A binder for this CHAP domain-containing protein from Pseudomonadota faces a mixed chemical problem. The site, built largely from loops and short helices, sets aromatic rings among polar side chains and exposed backbone, so a partner must cover nonpolar surface while satisfying the polar groups it takes out of water.

Target sequence: MPYVSGNYMHNRAAPPGLWACAPGSTMSPSDNPPTGQKTGYRHCCGQPASYVQTVCPNLPASAFWQRGAAVRGNTALPPGTVIATFDAQGHYQGHVAIFVCQSSDGIHVYDQDVALPKPKPVGPRLLPWGAAEHASNGDRFYVVE

The starting design is a helical minibinder of 94 residues: SEEEEIERLFERLLRLYRSEEIKRFLRRKFEESLRRVEEGVGRGFDEDDIARILDELMEEFKRRFPGYDTQRVSDAFFYLLLRRLEMLRRRAAQ

The two are predicted to dock like this:
């Protein structure tokens, strides 16, 4: 079963323009963000999965995600659907995001990623078709199940 | 049972690694962490306490196995330990 966030644009634990944290992730920079949120921990801030797990709390840990249907050309995906890249063995590897829509240019998502050359907090991004990087190439995204 | 599902998921995590040394490390740490959760539930152990366990674990994991992704392990441990804590909270409330 796909996972769908109903509140990804308005979730108070992950406001656009700020960095979301999630528990259970690796150590991250300690200067982020608010200590009052049970879903945010300073060690998990800024990673793609941290945002998605915050806005989709029924999503299991990334080690347990399974690759579902390809995103490109799939007209049945509601906004809020969790999508990700996977390795050749079908395990999560690369990037995870919240699907908004797709166009001739690629997939429009909400995501965050501190590891980008220009670190990007929670907000919209285009994942172009045919991009050189596996984690940014819209053709490489599948529904998470 | 929920305990069996937690163990099944932990075994799936271990199958992502080829190194028997890493598997033994993770198994030992998971068992230790489960005991800390189980012993702590009566004292109000919470998600912040789980996060502290993971801070310690991930520091050691990074030192012993440099170059391995720590996010996958930390995320999986947090998920499983939290599920165990929630189960124990429900039992204590009955």
């Amino acid at each position: 079963m796909p996972y769908v966030s109903g509140n990804y644009m308005h979730n108070r634990a992950a406001p656009p323009g700020l960095w979301a944290c999630a528990p259970g992730s690796t150590m991250s920079p300690s200067d982020n963000p608010p200590t009052g949120q049970k879903t945010g921990y300073r060690h998990c801030c800024g990673q793609p999965a941290s945002y998605v797990q915050t806005v989709c709390p029924n999503l299991p840990a990334s080690a347990f995600w399974q690759r579902g249907a390809a995103v490109r050309g799939n007209t049945a995906l509601p906004p809020g659907t969790v999508i990700a890249t996977f390795d050749a063995q079908g395990h999560y590897q690369g990037h995870v995001a919240i699907f908004v829509c797709q166009s001739s240019d690629g997939i429009h998502v909400y995501d965050q990623d501190v590891a980008l050359p220009k670190p990007k907090p929670v907000g919209p991004r285009l994942l172009p078709w045919g991009a050189a990087e596996h984690a940014s190439n819209g053709d490489r995204f599948y529904v998470v199940e | 049972s929920e305990e069996e599902e937690i163990e099944r998921l932990f075994e799936r995590l271990l199958r992502l690694y080829r190194s028997e040394e890493i598997k033994r490390f993770l198994r030992r740490k998971f068992e230790e962490s489960l005991r800390r959760v189980e012993e702590g539930v009566g004292r109000g152990f919470d998600e912040d306490d789980i996060a502290r366990i993971l801070d310690e674990l991930m520091e050691e994991f990074k030192r012993r196995f440099p170059g391995y992704d720590t996010q996958r392990v930390s995320d999986a441990f947090f998920y499983l330990l939290l599920r165990r804590l929630e189960m124990l909270r429900r039992r204590a409330a009955q």

Every structure and every verdict on binding here comes from computation rather than measurement. Each variant is compared with the reference, the best design so far, and its replacements are carried forward only if it becomes the new reference.

## Glutamate at 71

The first variant puts glutamate in place of Gln71, a helix 4 residue that hydrogen-bonds to target Gln47. The replacement is predicted to be affinity-neutral. The binder shifts, Glu71 only grazes target His43 and Gln47, and binder Arg72 meets target Ala63, perhaps offsetting the lost bond.

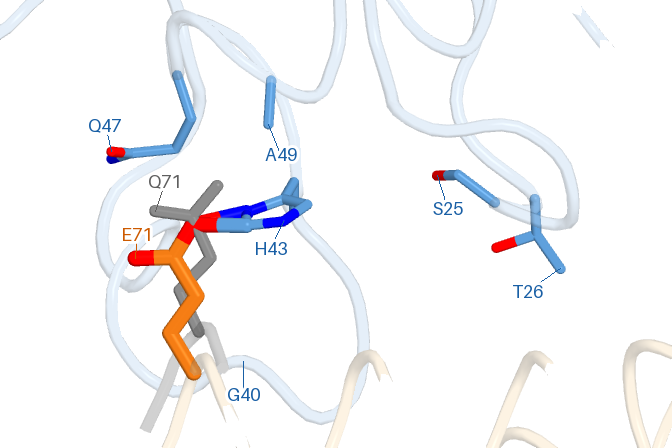
Glutamate (orange) in place of Gln71 (gray), with target residues including His43 and Gln47 in blue. Dashes in these pictures mark polar contacts in a single prediction; the description keeps to bonds found in a majority of the models.

## Glutamate at 48

On helix 3, glutamate stands in place of Asp48, which has no stable contact with the target. The modelled binder is no more or less sticky. Glu48 forms a salt bridge with target Arg42, but such pairs often barely repay the cost of shedding water.

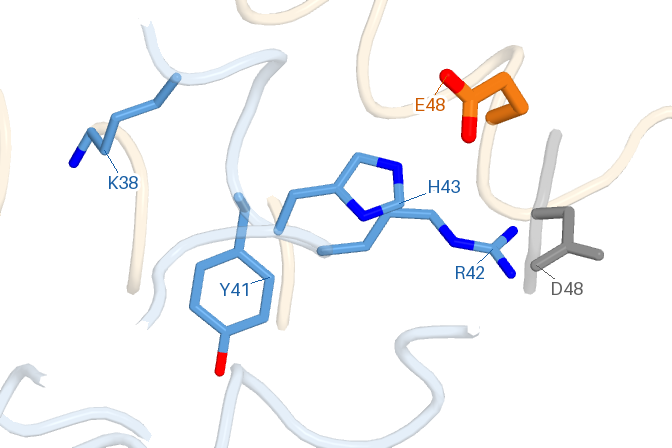
Glutamate in place of Asp48, with target Tyr41, Arg42 and His43.

## Histidine at 16

Histidine goes in place of Leu16, which rests against target His91 from helix 1. Predicted binding is judged better, and this variant becomes the reference. His16 keeps that contact, lies against target Ala63 and hydrogen-bonds to its backbone; binder Arg72 also reaches Ala63. A ring able to both pack and hydrogen-bond seems to suit this partly polar spot.

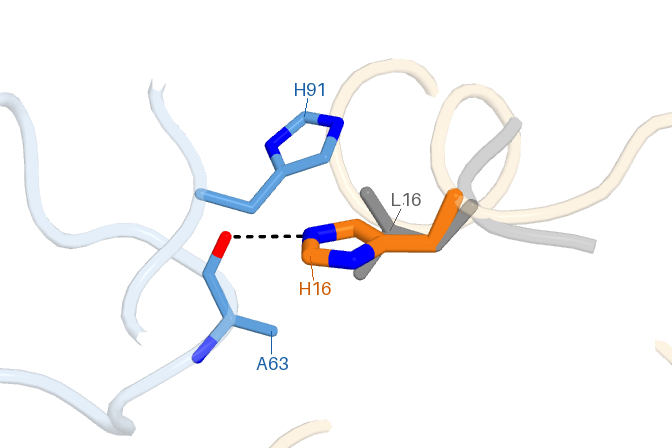
Histidine in place of Leu16, with target Ala63 and His91.

## Glutamate at 75

Helix 4 receives glutamate in place of Asp75, which in this reference only brushes target Tyr41 and Ala61. The computed strength of binding shrinks. Glu75 hydrogen-bonds to target Ser62, but the binder moves and its His16 loses packing against target Ala63. The longer side chain may push the partners out of register.

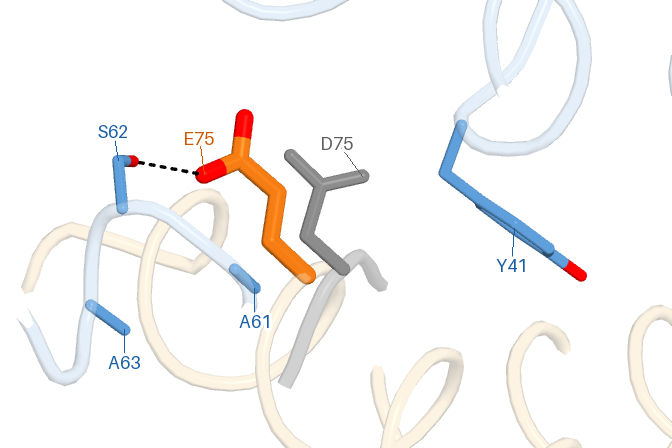
Glutamate in place of Asp75, with target Tyr41, Ala61 and Ser62.

## Arginine at 9

This variant has arginine in place of Leu9, a helix 1 residue lying against target Phe64. Binding is expected to be greatly diminished. No reliable bound arrangement emerges, plausibly because a charged group is a poor substitute for leucine in a nonpolar contact.

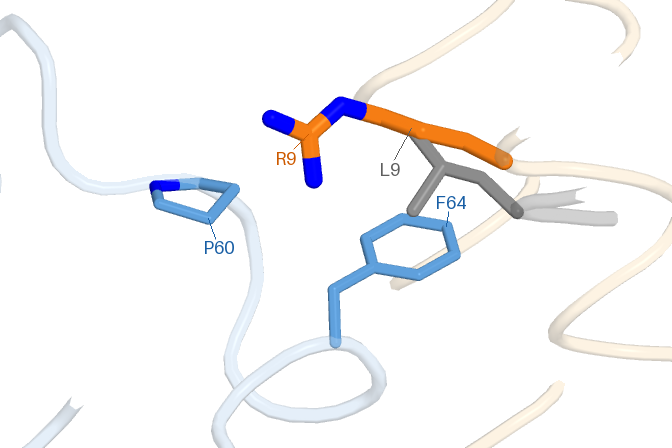
Arginine in place of Leu9, with target Pro60 and Phe64.

## Arginine at 16

Arginine comes in place of His16, the binder's link to target Ala63 and His91. In the prediction, this seems to diminish affinity. Arg16 hydrogen-bonds to target His91 and the Trp65 backbone, and the repositioned binder pairs its Glu47 with target Arg42, while its Leu54 leaves target Tyr41. The new polar contacts apparently do not compensate for the disturbed packing.

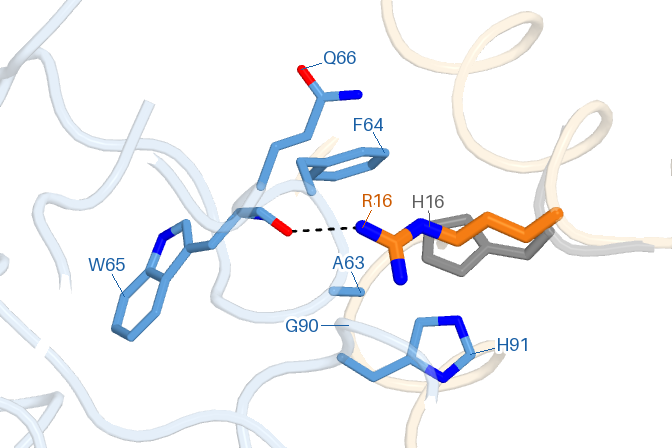
Arginine in place of His16, with target Ala63, Trp65 and His91, the old binder superimposed on the new pose.

## Positions 12, 54 and 80

Glutamate in place of Arg12 accompanies phenylalanine in place of Leu54 and isoleucine in place of Leu80. Arg12 touches target Phe64 and Gln66 and hydrogen-bonds to the Phe64 backbone; Leu54 meets target Tyr41, and Leu80 target Phe64. The combination is predicted to be strongly affinity-reducing. The complex cannot be modelled with confidence. Packing at both aromatic rings may suffer, but no single replacement can be blamed.

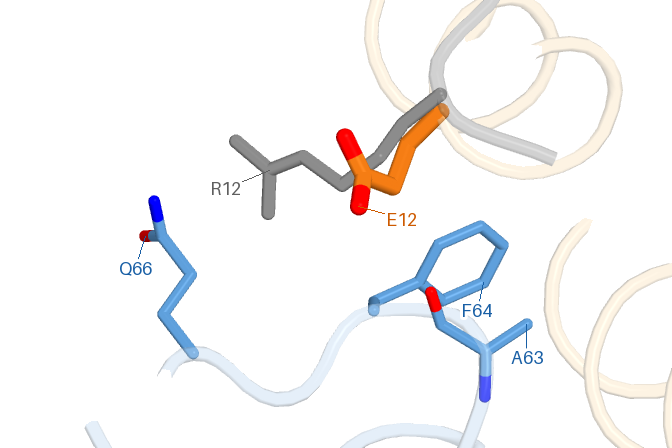
Glutamate in place of Arg12, with target Phe64 and Gln66, the variant superimposed on the earlier pose.

## Phenylalanine at 71

Phenylalanine goes in place of Gln71, which now only skims target Cys44 and Gln47. This renders the modelled binder stickier, and Phe71 joins His16 in the reference. The ring settles against target Cys44, Gln47 and Ala49, while binder Asp75 regains contact with target Ala61 and hydrogen bonds to Gln53 and the Ser62 backbone. Filling this patch probably seats helix 4 better.

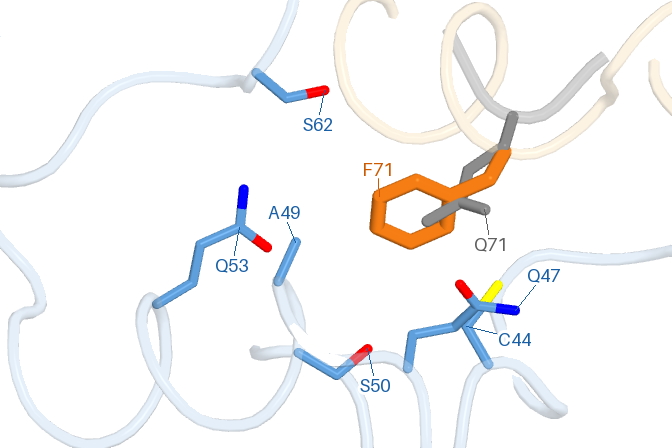
Phenylalanine in place of Gln71, with target Cys44, Gln47 and Ala49.

## Positions 15, 54 and 55

The variant carries lysine in place of Arg15, lysine in place of Leu54 and leucine in place of Asp55. Arg15 grazes target His91, Leu54 leans on target Tyr41, and Asp55 hydrogen-bonds to that tyrosine's backbone. Computed binding is judged worse. In a shifted complex, Lys15 still grazes His91, Lys54 turns to target Gly24, and Leu55 scarcely reaches target His43. Losing both Tyr41 contacts is a plausible cause, though the effects cannot be separated.

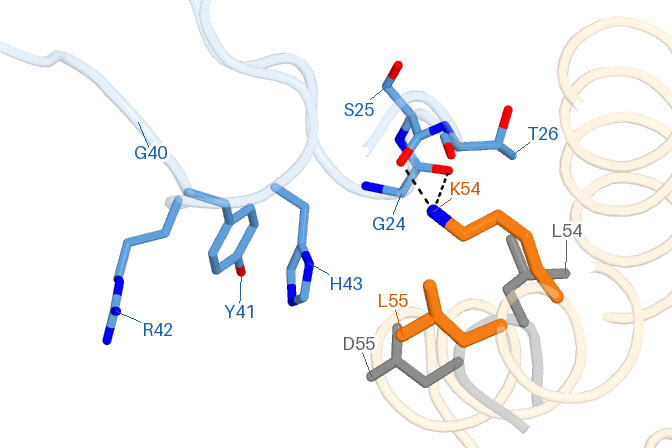
Lysine in place of Leu54 and leucine in place of Asp55, with target Gly24, Tyr41 and His43.

## Proline at 76

Proline stands in place of Ala76, which sits against target Phe64. The predicted strength of binding shrinks sharply. No dependable complex is found. Proline lacks the amide hydrogen needed within a helix and probably distorts helix 4, which bears much of the interface.

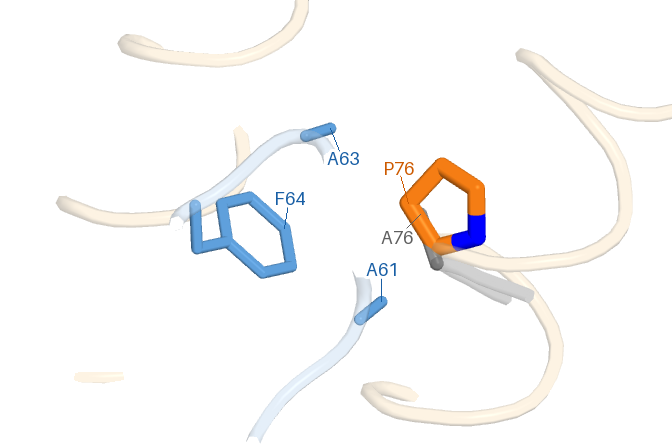
Proline in place of Ala76, with target Ala61, Ala63 and Phe64.

## Positions 12, 59 and 71

Leucine in place of Arg12 comes with aspartate in place of Glu59 and glutamine in place of Phe71. Arg12 holds target Phe64, Glu59 brushes target Thr39, and Phe71 covers the patch around target Cys44. Much diminished binding is expected. Leu12 touches Phe64 without the backbone hydrogen bond, and Asp59 stays marginal. Gln71 engages only target Gln47, and binder Asp75 loses its hydrogen bonds. Undoing the gain at 71 likely explains part of the decline.

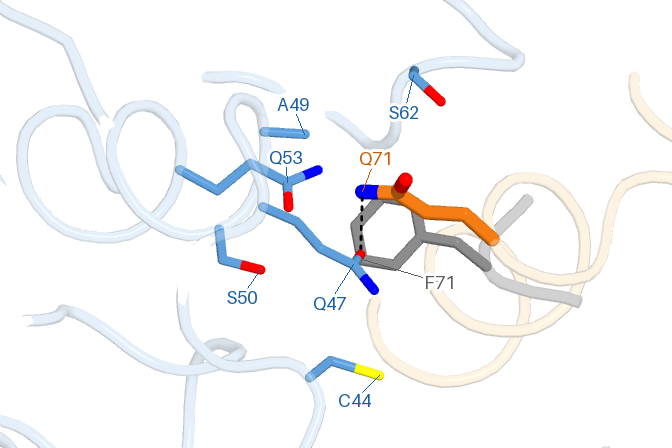
Glutamine in place of Phe71, with target Cys44, Gln47 and Ala49.

## Lysine at 80

Helix 4 takes lysine in place of Leu80, another neighbour of target Phe64. This appears to diminish predicted affinity severely. The binder finds no convincing placement, suggesting that here, as at position 9, charge fits badly into the nonpolar cluster around the ring.

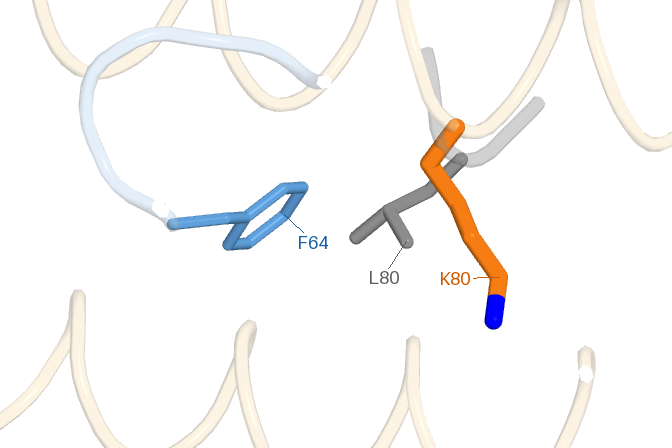
Lysine in place of Leu80, with target Phe64.

## Tryptophan at 48

This variant has tryptophan in place of Asp48, which in the current reference forms a salt bridge with target Arg42. The prediction classes it as strongly affinity-reducing. Trp48 lies against target Tyr41, the binder shifts, and its Phe78 loses that tyrosine. The bulky indole seems to sacrifice an ion pair while disrupting established packing.

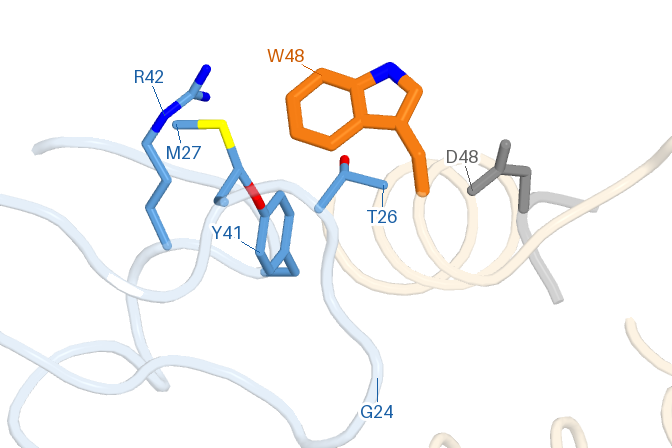
Tryptophan in place of Asp48, with target Tyr41 and Arg42.

## Positions 13, 70 and 78

Valine in place of Leu13 is combined with glutamine in place of Thr70 and tryptophan in place of Phe78. Leu13 skims target Ala63 and Phe64, Thr70 makes no lasting contact, and Phe78 rests on target Tyr41. The modelled binder becomes far less sticky. Val13 touches Phe64, but binder Ala76 and Leu80 lose it; Gln70 remains unengaged, and Trp78 merely grazes target Pro23 and Gly24. Looser packing at both rings may be responsible, with no one replacement isolated.

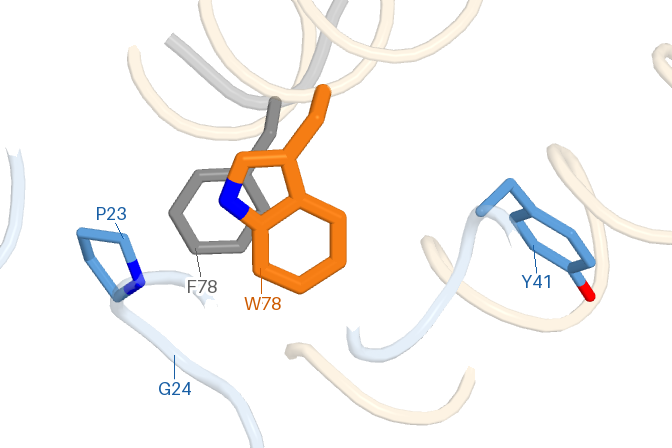
Tryptophan in place of Phe78, with target Pro23, Gly24 and Tyr41.

## Glutamate at 55

On helix 3, glutamate goes in place of Asp55, a hydrogen-bond partner of the target's Tyr41 backbone. Predicted binding is judged about equivalent, so aspartate stays. Glu55 has no persistent partner, and binder Leu54 also loses Tyr41. The contacts do not explain why this costs so little.

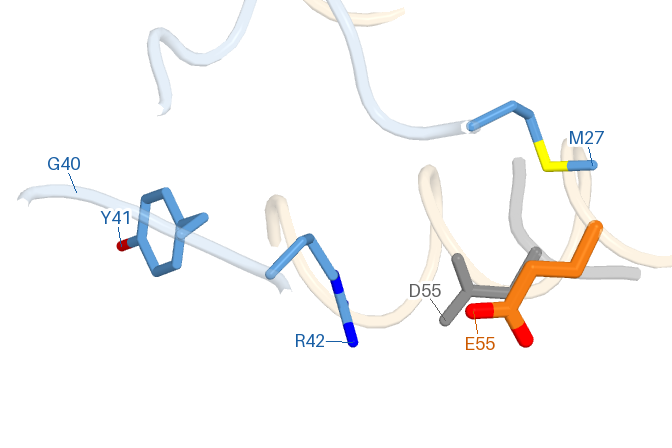
Glutamate in place of Asp55, with target Gly40, Tyr41 and Arg42.

## Positions 41, 51 and 54

The binder receives glycine in place of Val41, glycine in place of Ala51 and valine in place of Leu54. Val41, on helix 2, has no regular target partner; on helix 3, Ala51 touches target Arg42 and Leu54 target Tyr41. The computed strength of binding grows, and all three enter the reference. Gly41 stays unengaged, Gly51 hardly meets Arg42, and Val54 retains Tyr41, while binder Asp55 gains a salt bridge to Arg42. Smaller side chains may let helix 3 fit this loop more closely, but the credit belongs to the set.

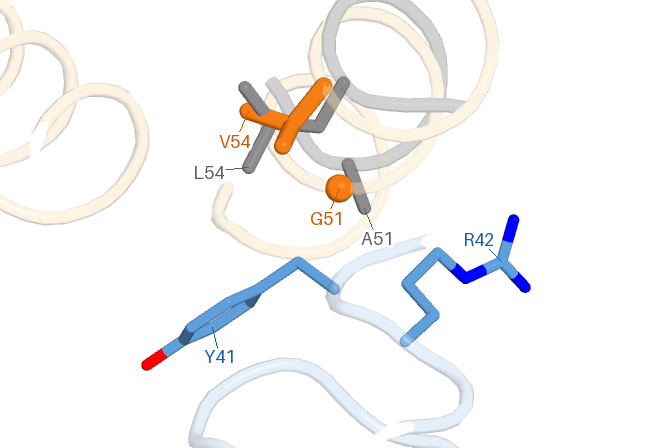
Valine in place of Leu54 and glycine in place of Ala51, with target Tyr41 and Arg42.

## Positions 16, 58 and 79

Tyrosine in place of His16 accompanies threonine in place of Met58 and methionine in place of Tyr79. His16 contacts target Ala63 and His91, Met58 target Thr39, and Tyr79 target Pro60, Ala61 and Phe64. Binding is expected to be diminished. Each new residue keeps those partners, yet binder Arg12 loses its hydrogen bond to Phe64 and binder Leu80 its packing there. The cost may therefore be indirect.

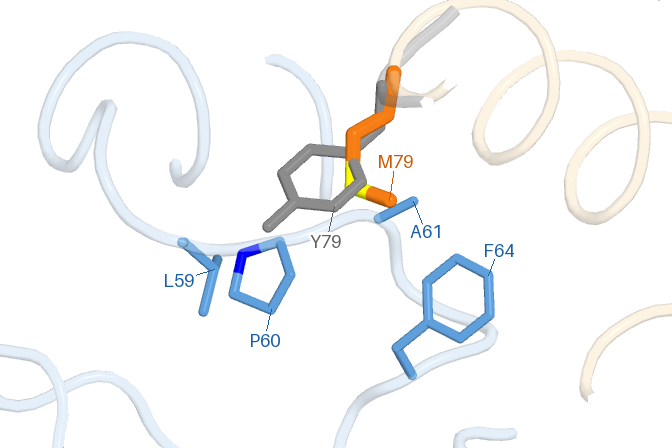
Methionine in place of Tyr79, with target Pro60, Ala61 and Phe64.

## Aspartate at 74

Aspartate stands in place of Ser74, a helix 4 residue tucked against target Tyr41. Modelled affinity appears to fall steeply. Asp74 touches target Gly40 and Tyr41 and hydrogen-bonds to the Tyr41 backbone, but binder Asp55 loses its own bond there. Binder Val54 also parts from Tyr41, and Phe71 from target Gln47. The added carboxylate probably competes with Asp55 and is costly to bury.

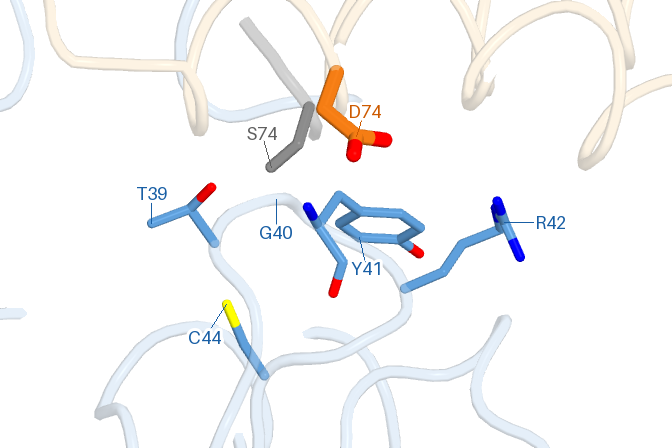
Aspartate in place of Ser74, with target Gly40, Tyr41 and Arg42.

## Glutamate at 75 in a different setting

Glutamate again goes in place of Asp75, which now touches target Tyr41 and Ala61 and hydrogen-bonds to target Gln53 and Ser62. The replacement is predicted to be affinity-reducing. Glu75 preserves the hydrogen bonds, but neither it nor binder Val54 rests on Tyr41. As before, the extra length seems to disturb packing elsewhere.

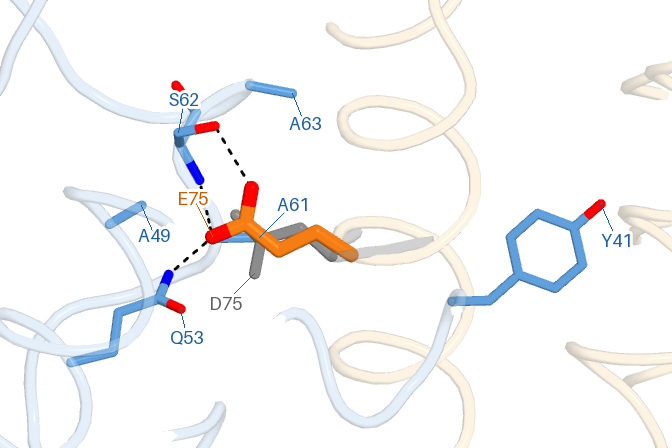
Glutamate in place of Asp75, with target Tyr41, Gln53 and Ser62.

## The resulting design

The best design carries His16, Gly41, Gly51, Val54 and Phe71. It is predicted to bind far better than the starting design, through a confidently modelled interface.

Final sequence: SEEEEIERLFERLLRHYRSEEIKRFLRRKFEESLRRVEEGGGRGFDEDDIGRIVDELMEEFKRRFPGYDTFRVSDAFFYLLLRRLEMLRRRAAQ

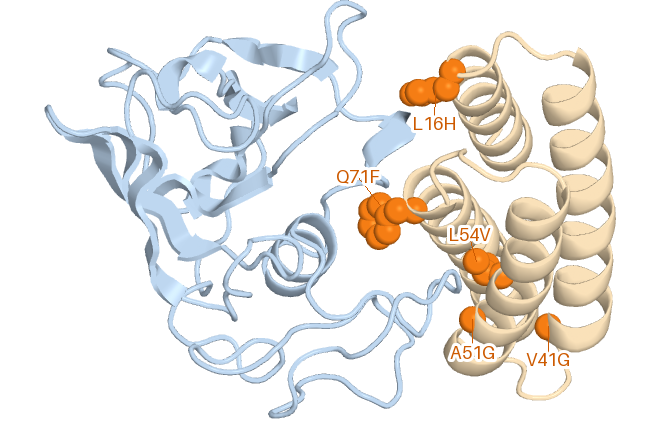
The whole final complex, with the target pale blue, the binder pale orange and side chains that differ from the start as orange spheres.

## What the target asks of a binder

The predictions favor close packing around two target rings. Phe64 is surrounded by binder Leu9, Leu13, Ala76, Tyr79 and Leu80, a largely nonpolar set, with Arg12 bonding to its backbone. Tyr41 is met by an aliphatic residue at binder position 54, a small neutral one at 74 and phenylalanine at 78.

Around these, they favor histidine at 16 for target Ala63 and His91, phenylalanine at 71 for target Cys44, Gln47 and Ala49, and the short aspartate at 75 for target Gln53 and Ser62. Near target Arg42, either acidic residue serves at 48 or 55, while small residues at 51 and 54 are supported only together with binder Gly41.

They disfavor positive charge at 9 or 80, arginine at 16, a carboxylate at 74, proline at 76 and a bulky ring at 48. An added hydrogen bond or salt bridge seldom improves predicted binding if it costs the packing already in place.